The binder covers a patch on an HTH arsR-type domain-containing protein from Actinomycetes: a pair of strands and the turn between them, with a neighboring loop on one side and the start of a helix nearby. The patch mixes charged side chains, aromatic rings and exposed backbone.

Target: MAAAFKALSDPVRVRLLSLIASHPGGEAYVNTLSSAFDLTGPTISHHLRVLRNAGLIDCERRGTWVFYWVIPSALERLSAVLNVPAKTVP

The binder is an antibody Fv with a heavy and a light chain. Residues are numbered sequentially along each chain, not by an antibody scheme.

Starting design: VH: EVKLVESGGGLVQPGGSLKLSCATSGFTFSDYNMYWVRQNSEKRLEWVAFIDDGEDRKFYADIVKGRFTISRDNAKNTLYLQMSRLKSEDTAMYYCTREVTESYNESLGYIRFADWGQGTLVTVSA VL: DIQMTQTTSSLSASLGDRVTISCRASQDIGGSLNWYQQKPDGTVKLLIFYGSKLQSGVPSRFSGSGSGTDYSLTISNLEQEDIATYFCQQTVFRPFTFGGGTKLEIL

The predicted pose of the binder on its target:
Amino acid sequence: MAAAFKALSDPVRVRLLSLIASHPGGEAYVNTLSSAFDLTGPTISHHLRVLRNAGLIDCERRGTWVFYWVIPSALERLSAVLNVPAKTVP
Amino acid sequence: EVKLVESGGGLVQPGGSLKLSCATSGFTFSDYNMYWVRQNSEKRLEWVAFIDDGEDRKFYADIVKGRFTISRDNAKNTLYLQMSRLKSEDTAMYYCTREVTESYNESLGYIRFADWGQGTLVTVSA
Amino acid sequence: DIQMTQTTSSLSASLGDRVTISCRASQDIGGSLNWYQQKPDGTVKLLIFYGSKLQSGVPSRFSGSGSGTDYSLTISNLEQEDIATYFCQQTVFRPFTFGGGTKLEIL
């Protein structure tokens, strides 16, 4: 839980997660993600690794191309922590 | 030896429902992503639905969204396709197949579908 | 979705011939292309993956080539059992779409 929030404490990683989550088809090619930032490839790869190590995204190679997607159950768990149920008035 | 056996096909009226099964053996079913693929009367192969190994991700072809549900029972090594509100264009031979992702090294990965069932025929006819 | 085009839907050849079946993708697929054989009884068999890699148990008379958007399957020294329909498939962008098929008949 804390590892996921720590991973999202960086604005680049929040934007990366958002881009991956909203990508048409649900799977984002790494070069598409990199092109959205004025940052070096190694820097983007570092941020993706932090998100993956936190359990928020996963990836797969197809040939030499790498694709990323969000882990839906991880996002559901985060949403549950942030969602404060309405209480009946005591 | 990897084996995939589809069942549950048959003749149904438009608007009807069917549930297809794919019984698997010869591999650790829970480690693999699975697909339904259909072949229509014009012999075109169309993917229908995808489910990952943990049931966390599911994707559907646009033409079946809202009508078909893919599921799996990892304890029974079985893949399912629940089909509802069937239409004449759903008439096809339905195959299940296993997605295999292999790394040759850290820089290169392959996706292949080496294992296919024999198919089960679904006919939707008034 | 990526469109996969096999322009030739049917092809006739003689035993011992060499044939080439073409497949074109609507965009670059980075070599992630598979070839399948479907026998007349409906049995589907993987022949080639990642453009040119031969699946275990497939005869070496089958070969694949190509890059970018253009790919080919070549069958050398045709045999009677090669009567089948051949499909290409891209495996880079989900859904992993198939070509329309090329039916091979032996004269």
């Amino acid at each position: 839980m804390a590892a996921a929030f720590k991973a999202l404490s960086d604005p680049v990683r929040v934007r990366l997660l958002s881009l991956i989550a909203s990508h048409p088809g649900g799977e984002a090619y790494v070069n598409t993600l990199s092109s959205a930032f004025d940052l070096t490839g190694p820097t983007i790869s570092h941020h993706l690794r932090v998100l993956r190590n936190a359990g928020l995204i996963d990836c797969e190679r197809r040939g030499t191309w790498v694709f990323y997607w969000v882990i839906p159950s991880a996002l559901e768990r985060l949403s549950a922590v942030l969602n404060v149920p309405a209480k009946t008035v005591p | 030896e990897v084996k995939l056996v589809e069942s549950g096909g048959g003749l149904v009226q438009p608007g009807g429902s069917l549930k297809l099964s794919c019984a698997t053996s010869g591999f650790t079913f829970s480690d693999y992503n699975m697909y339904w693929v259909r072949q229509n009367s014009e012999k075109r192969l169309e993917w229908v639905a995808f489910i990952d190994d943990g049931e966390d991700r599911k994707f559907y072809a646009d033409i079946v969204k809202g009508r078909f549900t893919i599921s799996r029972d990892n304890a029974k090594n079985t893949l399912y396709l629940q089909m509802s509100r069937l239409k004449s264009e759903d008439t096809a031979m339905y195959y299940c197949t296993r997605e295999v992702t292999e790394s040759y090294n850290e820089s290169l990965g392959y996706i292949r579908f080496a294992d296919w069932g024999q198919g089960t025929l679904v006919t939707v006819s008034a | 979705d990526i469109q996969m085009t096999q322009t030739t839907s049917s092809l006739s050849a003689s035993l011992g011939d060499r044939v080439t079946i073409s497949c074109r993708a609507s965009q670059d697929i980075g070599g992630s292309l598979n070839w399948y054989q479907q026998k007349p009884d409906g049995t589907v068999k993987l022949l080639i993956f990642y453009g040119s890699k031969l699946q275990s148990g497939v005869p070496s008379r089958f070969s694949g080539s190509g890059s970018g958007t253009d790919y080919s399957l070549t069958i050398s020294n045709l045999e009677q059992e090669d009567i089948a329909t051949y499909f290409c498939q891209q495996t880079v962008f989900r859904p992993f779409t198939f070509g329309g098929g090329t039916k091979l008949e032996i004269l």

All structures and binding effects here are computed, not measured. Each mutant is compared with the parent, the best design up to that point. Binder residues are marked heavy or light, and the rest belong to the target.

Q: Does light Gly30Ser damage binding to the target?

A: It does; predicted binding suffers. Light Gly30, in CDR-L1, only grazes Trp65, whereas serine rests against it and forms a hydrogen bond. Farther away, heavy Asp56 loses its packing against Ser73. The local contacts do not explain the decline, though the loop may prefer glycine's flexibility. The parent stays.

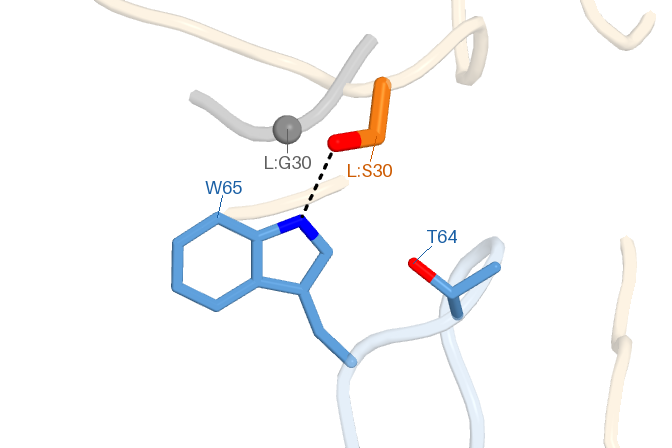
Light Gly30Ser beside Thr64 and Trp65, with the old side chain gray, the new one orange and target residues blue. Each close-up shows one of several predicted models, with close polar atoms joined by dashes; only those that persist from model to model count as bonds in the text.

Q: Does heavy Gly109Tyr + Ile111Leu leave binding intact?

A: No, it impairs predicted binding. In CDR-H3, heavy Tyr109 keeps glycine's backbone hydrogen bond with Gly63 and adds contact with Arg61, while heavy Leu111 lies against Arg62 as isoleucine does. However, heavy Glu106 loses its backbone bond to Arg61, and heavy Asp56 and Arg57 lose packing against Ser73 and Pro72. This mutant alone cannot tell us which edit is responsible, and neither is kept.

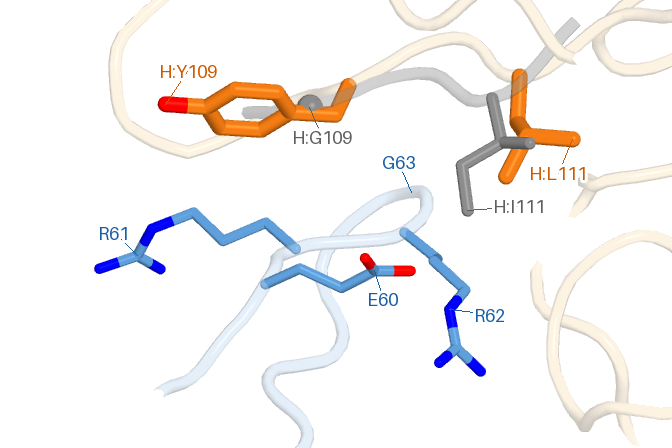
Heavy Gly109Tyr + Ile111Leu near Glu60, Arg61, Arg62 and Gly63.

Q: Is there any binding benefit from light Ser32Asn?

A: Yes, a predicted benefit. Light Ser32, in CDR-L1, scarcely reaches Arg62 and Gly63. Asparagine hydrogen-bonds to the backbone of both and settles against Arg62. Its slightly longer, neutral amide appears well suited to the backbone exposed where the target's strand turns. This mutant becomes the parent.

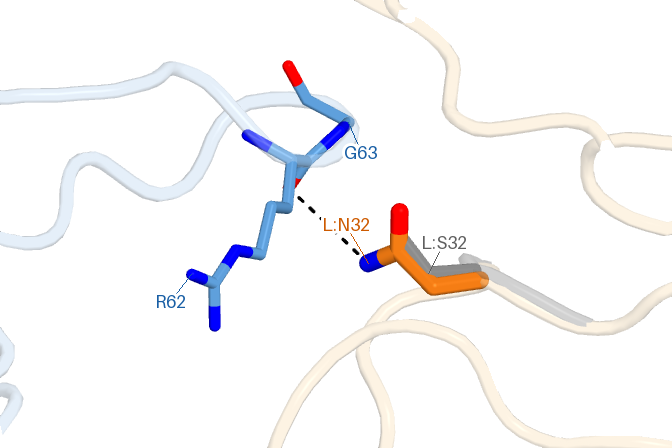
Light Ser32Asn next to Arg62 and Gly63.

Q: Where does heavy Ser107Asp land relative to the parent?

A: On par in predicted binding. Heavy Ser107, in CDR-H3, brushes Arg61, Gly63 and Thr64. Aspartate hydrogen-bonds to Arg61 through its own backbone, but no salt bridge appears, so the added charge seems to go unused. Heavy Asp56 again loses packing against Ser73, evidently a change that can occur without a net cost. The parent stays.

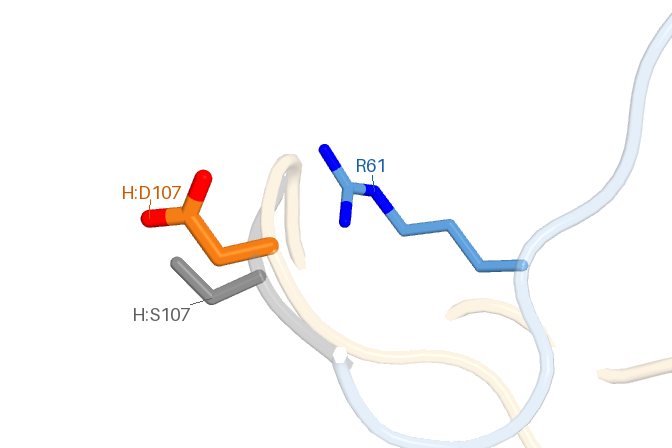
Heavy Ser107Asp next to Arg61.

Q: After heavy Gly109Leu + light Phe93His, does binding go down?

A: Yes, predicted binding falls sharply. In the parent, heavy Gly109 bonds backbone to backbone with Gly63, and light Phe93 of CDR-L3 lies against Trp65 and Phe67. The mutant cannot be placed reliably on the target, so its contacts are unknown. Leucine could crowd the turn, and histidine is a more polar partner for the aromatic rings, but the effects cannot be separated here. Both edits are dropped.

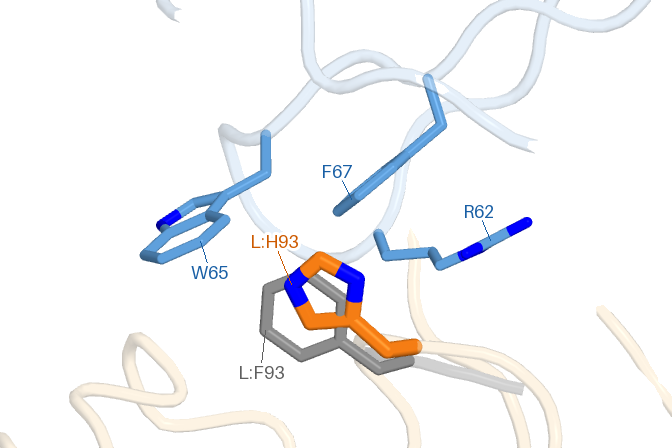
Light Phe93His with Arg62, Trp65 and Phe67.

Q: Does heavy Gly109Tyr + light Gly30Ser harm binding?

A: It does; binding is predicted to weaken. Heavy Tyr109 again touches Arg61 and retains the Gly63 bond, and light Ser30 again bonds to Trp65. Meanwhile, the heavy Glu106 bond to Arg61 disappears, as does the packing of light Asp28 against Trp65 and heavy Asp56 against Ser73. Both edits have appeared in weaker mutants before, and combining them offers no rescue. The parent stays.

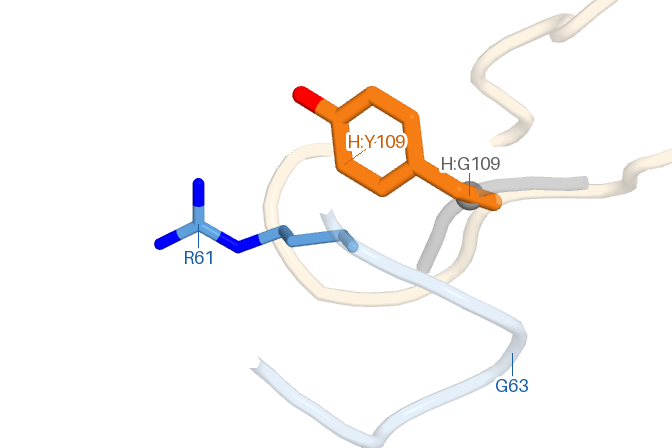
Heavy Gly109Tyr with Arg61 and Gly63.

Q: Is binding preserved with heavy Ile111Leu alone?

A: Yes, predicted binding is essentially untouched. Leucine meets Arg62 just as isoleucine does, so either hydrocarbon shape seems adequate there. This points toward heavy Gly109Tyr as the trouble in their earlier pairing, although the parent has changed since then. With nothing gained, isoleucine stays.

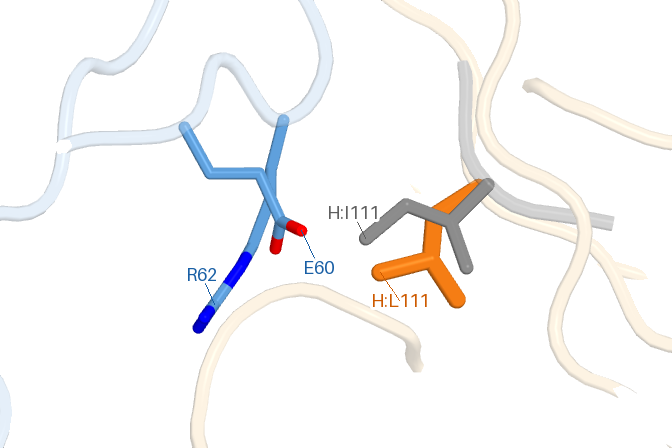
Heavy Ile111Leu near Glu60 and Arg62.

Q: Does heavy Gly109Leu alone bring any benefit?

A: None; it is a large predicted liability. The backbone bond with Gly63 survives, but leucine adds no contact of its own. Light Asn32 loses packing against Arg62 and heavy Asp56 against Ser73, while heavy Phe59 picks up Gly26, suggesting a shifted fit. Glycine probably lets CDR-H3 approach the turn in a way that bulky side chains disturb. This edit could account for the earlier large drop without any help from light Phe93His. It is discarded.

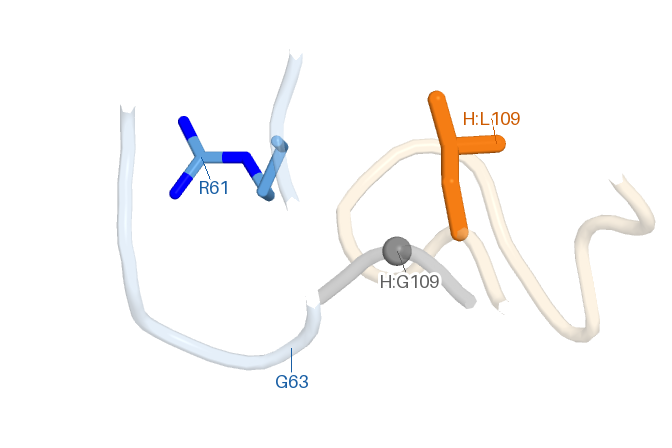
Heavy Gly109Leu beside Arg61 and Gly63.

Q: How does heavy Leu108Tyr compare with the parent?

A: It is predicted to bind about as well. Heavy Leu108 rests against Gly63, and tyrosine trades that contact for one with Thr64. This CDR-H3 position seems to have room for a ring, but exchanging one contact on the turn for another brings no clear advantage. Leucine stays.

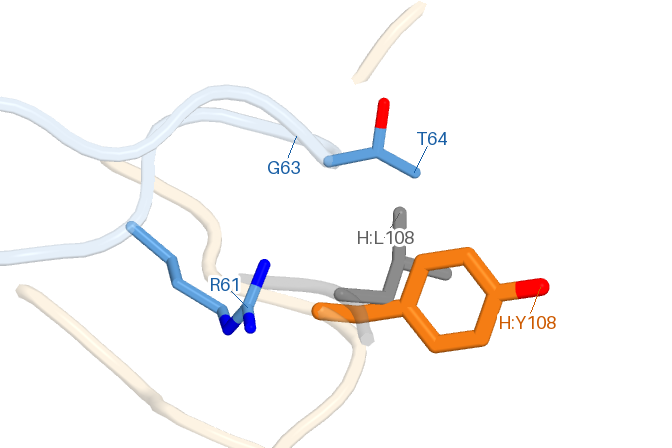
Heavy Leu108Tyr near Arg61, Gly63 and Thr64.

Q: Does binding decline after heavy Asp56Tyr + Gly109Tyr?

A: Yes, the prediction goes down. Heavy Asp56, in CDR-H2, sits against Pro72 and Ser73 and hydrogen-bonds to the side chain and backbone of Ser73, a natural role for a carboxylate at the start of a helix. Tyrosine gives this up and merely skims Pro72. Heavy Tyr109 behaves as before, while heavy Arg57 loses Pro72 and light Asn32 loses packing against Arg62. Either edit could contribute, and neither is kept.

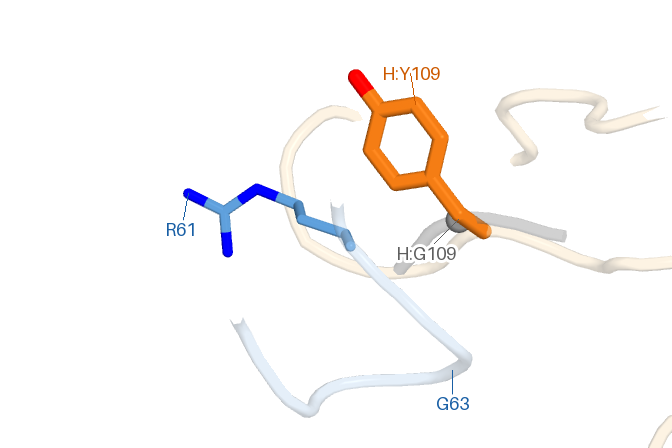
Heavy Gly109Tyr alongside Arg61 and Gly63.

Q: Is heavy Tyr110Trp + light Arg94Glu damaging to binding?

A: It is; predicted binding suffers badly. Heavy Tyr110, in CDR-H3, has only a marginal contact with Arg61. Light Arg94, in CDR-L3, forms salt bridges with Glu27 and Glu60, despite lying near the positive Arg62. The mutant yields no trustworthy bound structure. Placing a negative charge between those glutamates is the likelier cause, though the larger tryptophan is not tested separately. The parent stays.

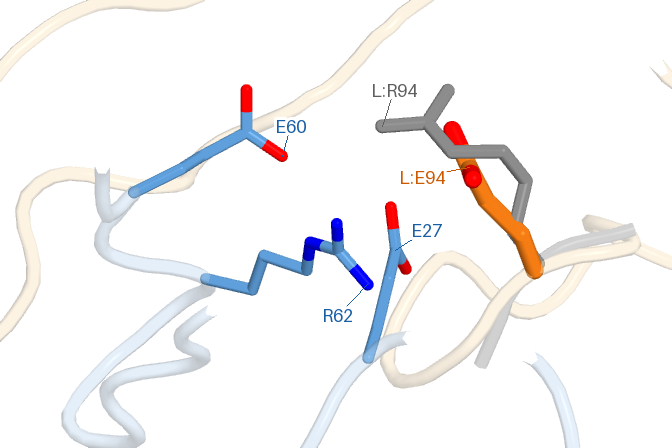
Light Arg94Glu, overlaid on the parent's pose, with Glu27, Glu60 and Arg62.

Q: Does binding hold up with heavy Thr101Arg?

A: Yes, it is computed to be about unchanged. In this parent, heavy Thr101 of CDR-H3 lightly touches Glu60 and Arg61. Arginine makes a salt bridge with Glu60, yet no gain follows. Perhaps the bridge only repays the cost of restraining and desolvating a long side chain, especially as light Arg94 already pairs with Glu60. Threonine stays.

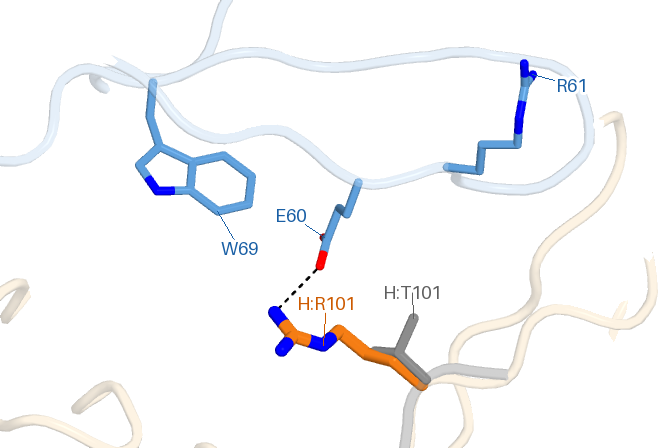
Heavy Thr101Arg near Glu60, Arg61 and Trp69.

Q: Is anything gained from light Val92Asn?

A: No, it carries a heavy predicted penalty. Light Val92, in CDR-L3, nestles against Trp65 and Phe67 while its backbone hydrogen-bonds to Arg62. With asparagine, no dependable placement on the target emerges. The aromatic patch probably needs a nonpolar partner, since an amide there would shed water with little to bond to in return. The edit is dropped.

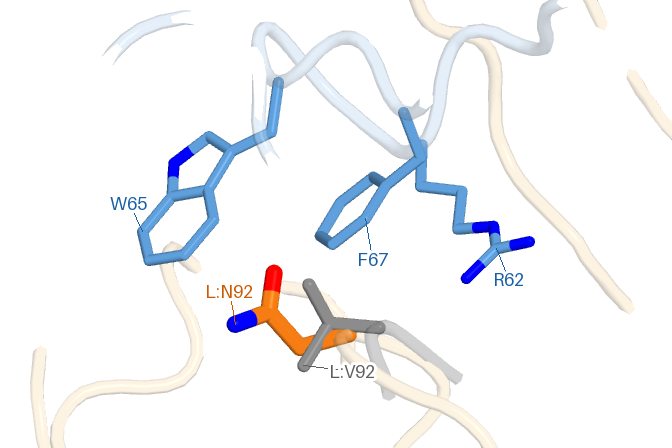
Light Val92Asn, overlaid on the parent's pose, with Arg62, Trp65 and Phe67.

Q: Where does light Asn32Glu stand against the parent?

A: Far below it in predicted binding. Glutamate touches Arg62, Gly63 and Trp65 and keeps the hydrogen bond to the Gly63 backbone, but it loses the bond to the Arg62 backbone and forms no salt bridge. Light Asp28 also slips off Trp65, and heavy Asp56 loses packing against Ser73. A longer, charged side chain apparently fits this site poorly, even with an arginine close by. Asparagine stays.

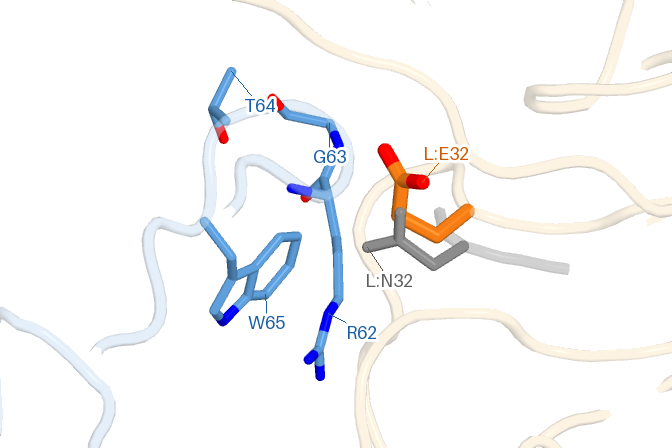
Light Asn32Glu among Arg62, Gly63, Thr64 and Trp65.

Q: With heavy Ser107Gly + light Asn32Arg, does binding drop?

A: Yes, the predicted drop is large. Heavy Gly107 loses serine's faint contacts. Light Arg32 lies against Arg62 but lacks asparagine's bonds to the target backbone. The whole fit seems to shift: heavy Arg57 loses packing against Glu27 and Pro72, heavy Phe59 reaches Gly25 and Gly26, and light Phe93 reaches Tyr29. Another long, charged residue at light 32 is the natural suspect, but the glycine may share the blame. Neither edit is kept.

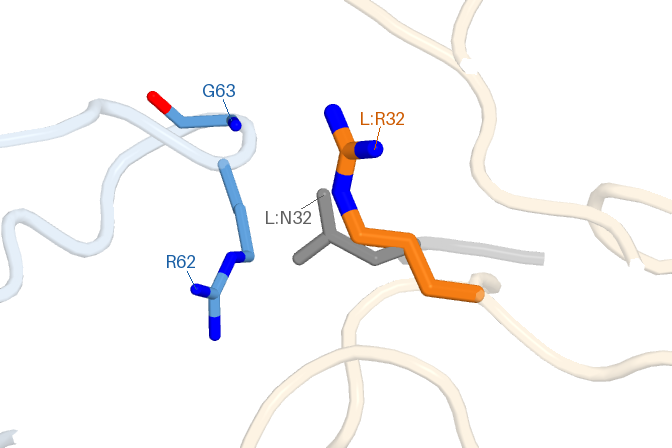
Light Asn32Arg beside Arg62 and Gly63.

Q: Does heavy Glu99Gln + light Val92Leu hurt binding?

A: It does not; predicted binding improves. Heavy Glu99, in CDR-H3, sits close to the like-charged Glu60, and glutamine replaces that pairing with a hydrogen bond. Light Leu92 preserves valine's backbone bond to Arg62 and its nonpolar contact with Trp65 and Phe67, although light Asp28 leaves Trp65. Relief of repulsion and a fuller fit against the rings are both plausible, and neither edit is tested alone. Both pass into the new parent.

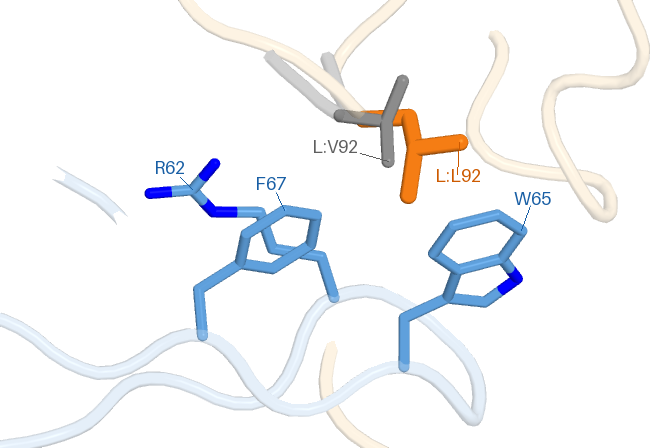
Light Val92Leu with Arg62, Trp65 and Phe67.

Q: Does light Gly30Leu + Asn32Ser leave binding unharmed?

A: No, binding is expected to weaken. Light Leu30 adds contact with Trp65, but light Ser32 gives up the bonds to the Arg62 and Gly63 backbone and is hardly in contact. Undoing the earlier gain at light 32 may be enough to explain the result, so leucine's own effect is unknown. The parent stays.

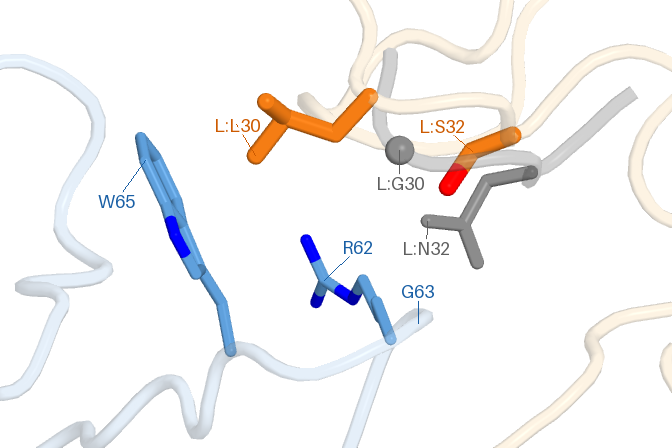
Light Gly30Leu + Asn32Ser near Arg62, Gly63 and Trp65.

Q: Does binding benefit from heavy Arg57Asn?

A: No, it is a predicted liability. Heavy Arg57, in CDR-H2, stretches across Glu27, Trp69 and Pro72 and forms a salt bridge with Glu27. Asparagine retains only the Pro72 contact. The site seems to use both arginine's reach and its positive charge, so arginine stays.

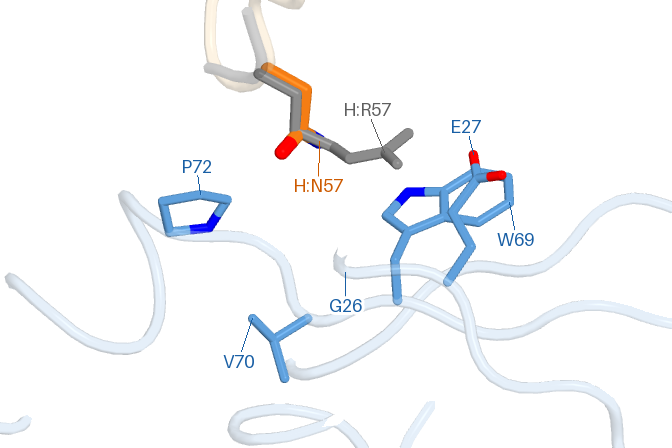
Heavy Arg57Asn near Gly26, Glu27, Trp69, Val70 and Pro72.

The best design overall carries light Ser32Asn + light Val92Leu + heavy Glu99Gln. It is predicted to bind far better than the starting design, and its interface is modelled with confidence.

Final design: VH: EVKLVESGGGLVQPGGSLKLSCATSGFTFSDYNMYWVRQNSEKRLEWVAFIDDGEDRKFYADIVKGRFTISRDNAKNTLYLQMSRLKSEDTAMYYCTRQVTESYNESLGYIRFADWGQGTLVTVSA VL: DIQMTQTTSSLSASLGDRVTISCRASQDIGGNLNWYQQKPDGTVKLLIFYGSKLQSGVPSRFSGSGSGTDYSLTISNLEQEDIATYFCQQTLFRPFTFGGGTKLEIL

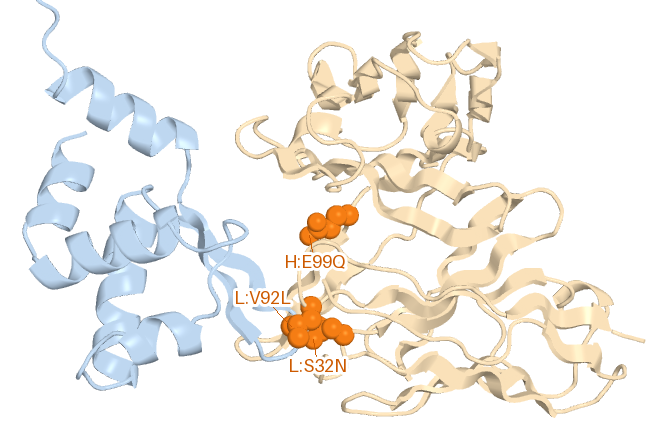
The final complex, with the target pale blue, the binder pale orange and side chains that differ from the start shown as orange spheres.

The predictions favor a close fit around the target's Arg62 and Gly63. That means a short, neutral amide at light 32 to bond with their backbone, glycine at heavy 109, and isoleucine or leucine at heavy 111 against Arg62. Beside this turn, Trp65 and Phe67 favor nonpolar partners, supplied by light Leu92 and Phe93.

The acidic Glu27 and Glu60 are best met, in these models, by heavy Arg57 and light Arg94, with neutral heavy Gln99 and Thr101 hydrogen-bonding to Glu60. Heavy Asp56 holds the helix end at Ser73. The evidence for light 93 and 94 and heavy 56 and 99 rests on contacts and paired edits, so it is less direct.

The predictions argue against bulk at heavy 109, long charged side chains at light 32, a polar residue at light 92, shortening heavy Arg57 and, less certainly, acidic residues facing the target's glutamates. Extra contacts at light 30 or heavy 101, 107 and 108 bring no predicted gain, so an added hydrogen bond or salt bridge is not enough in itself to make a better design.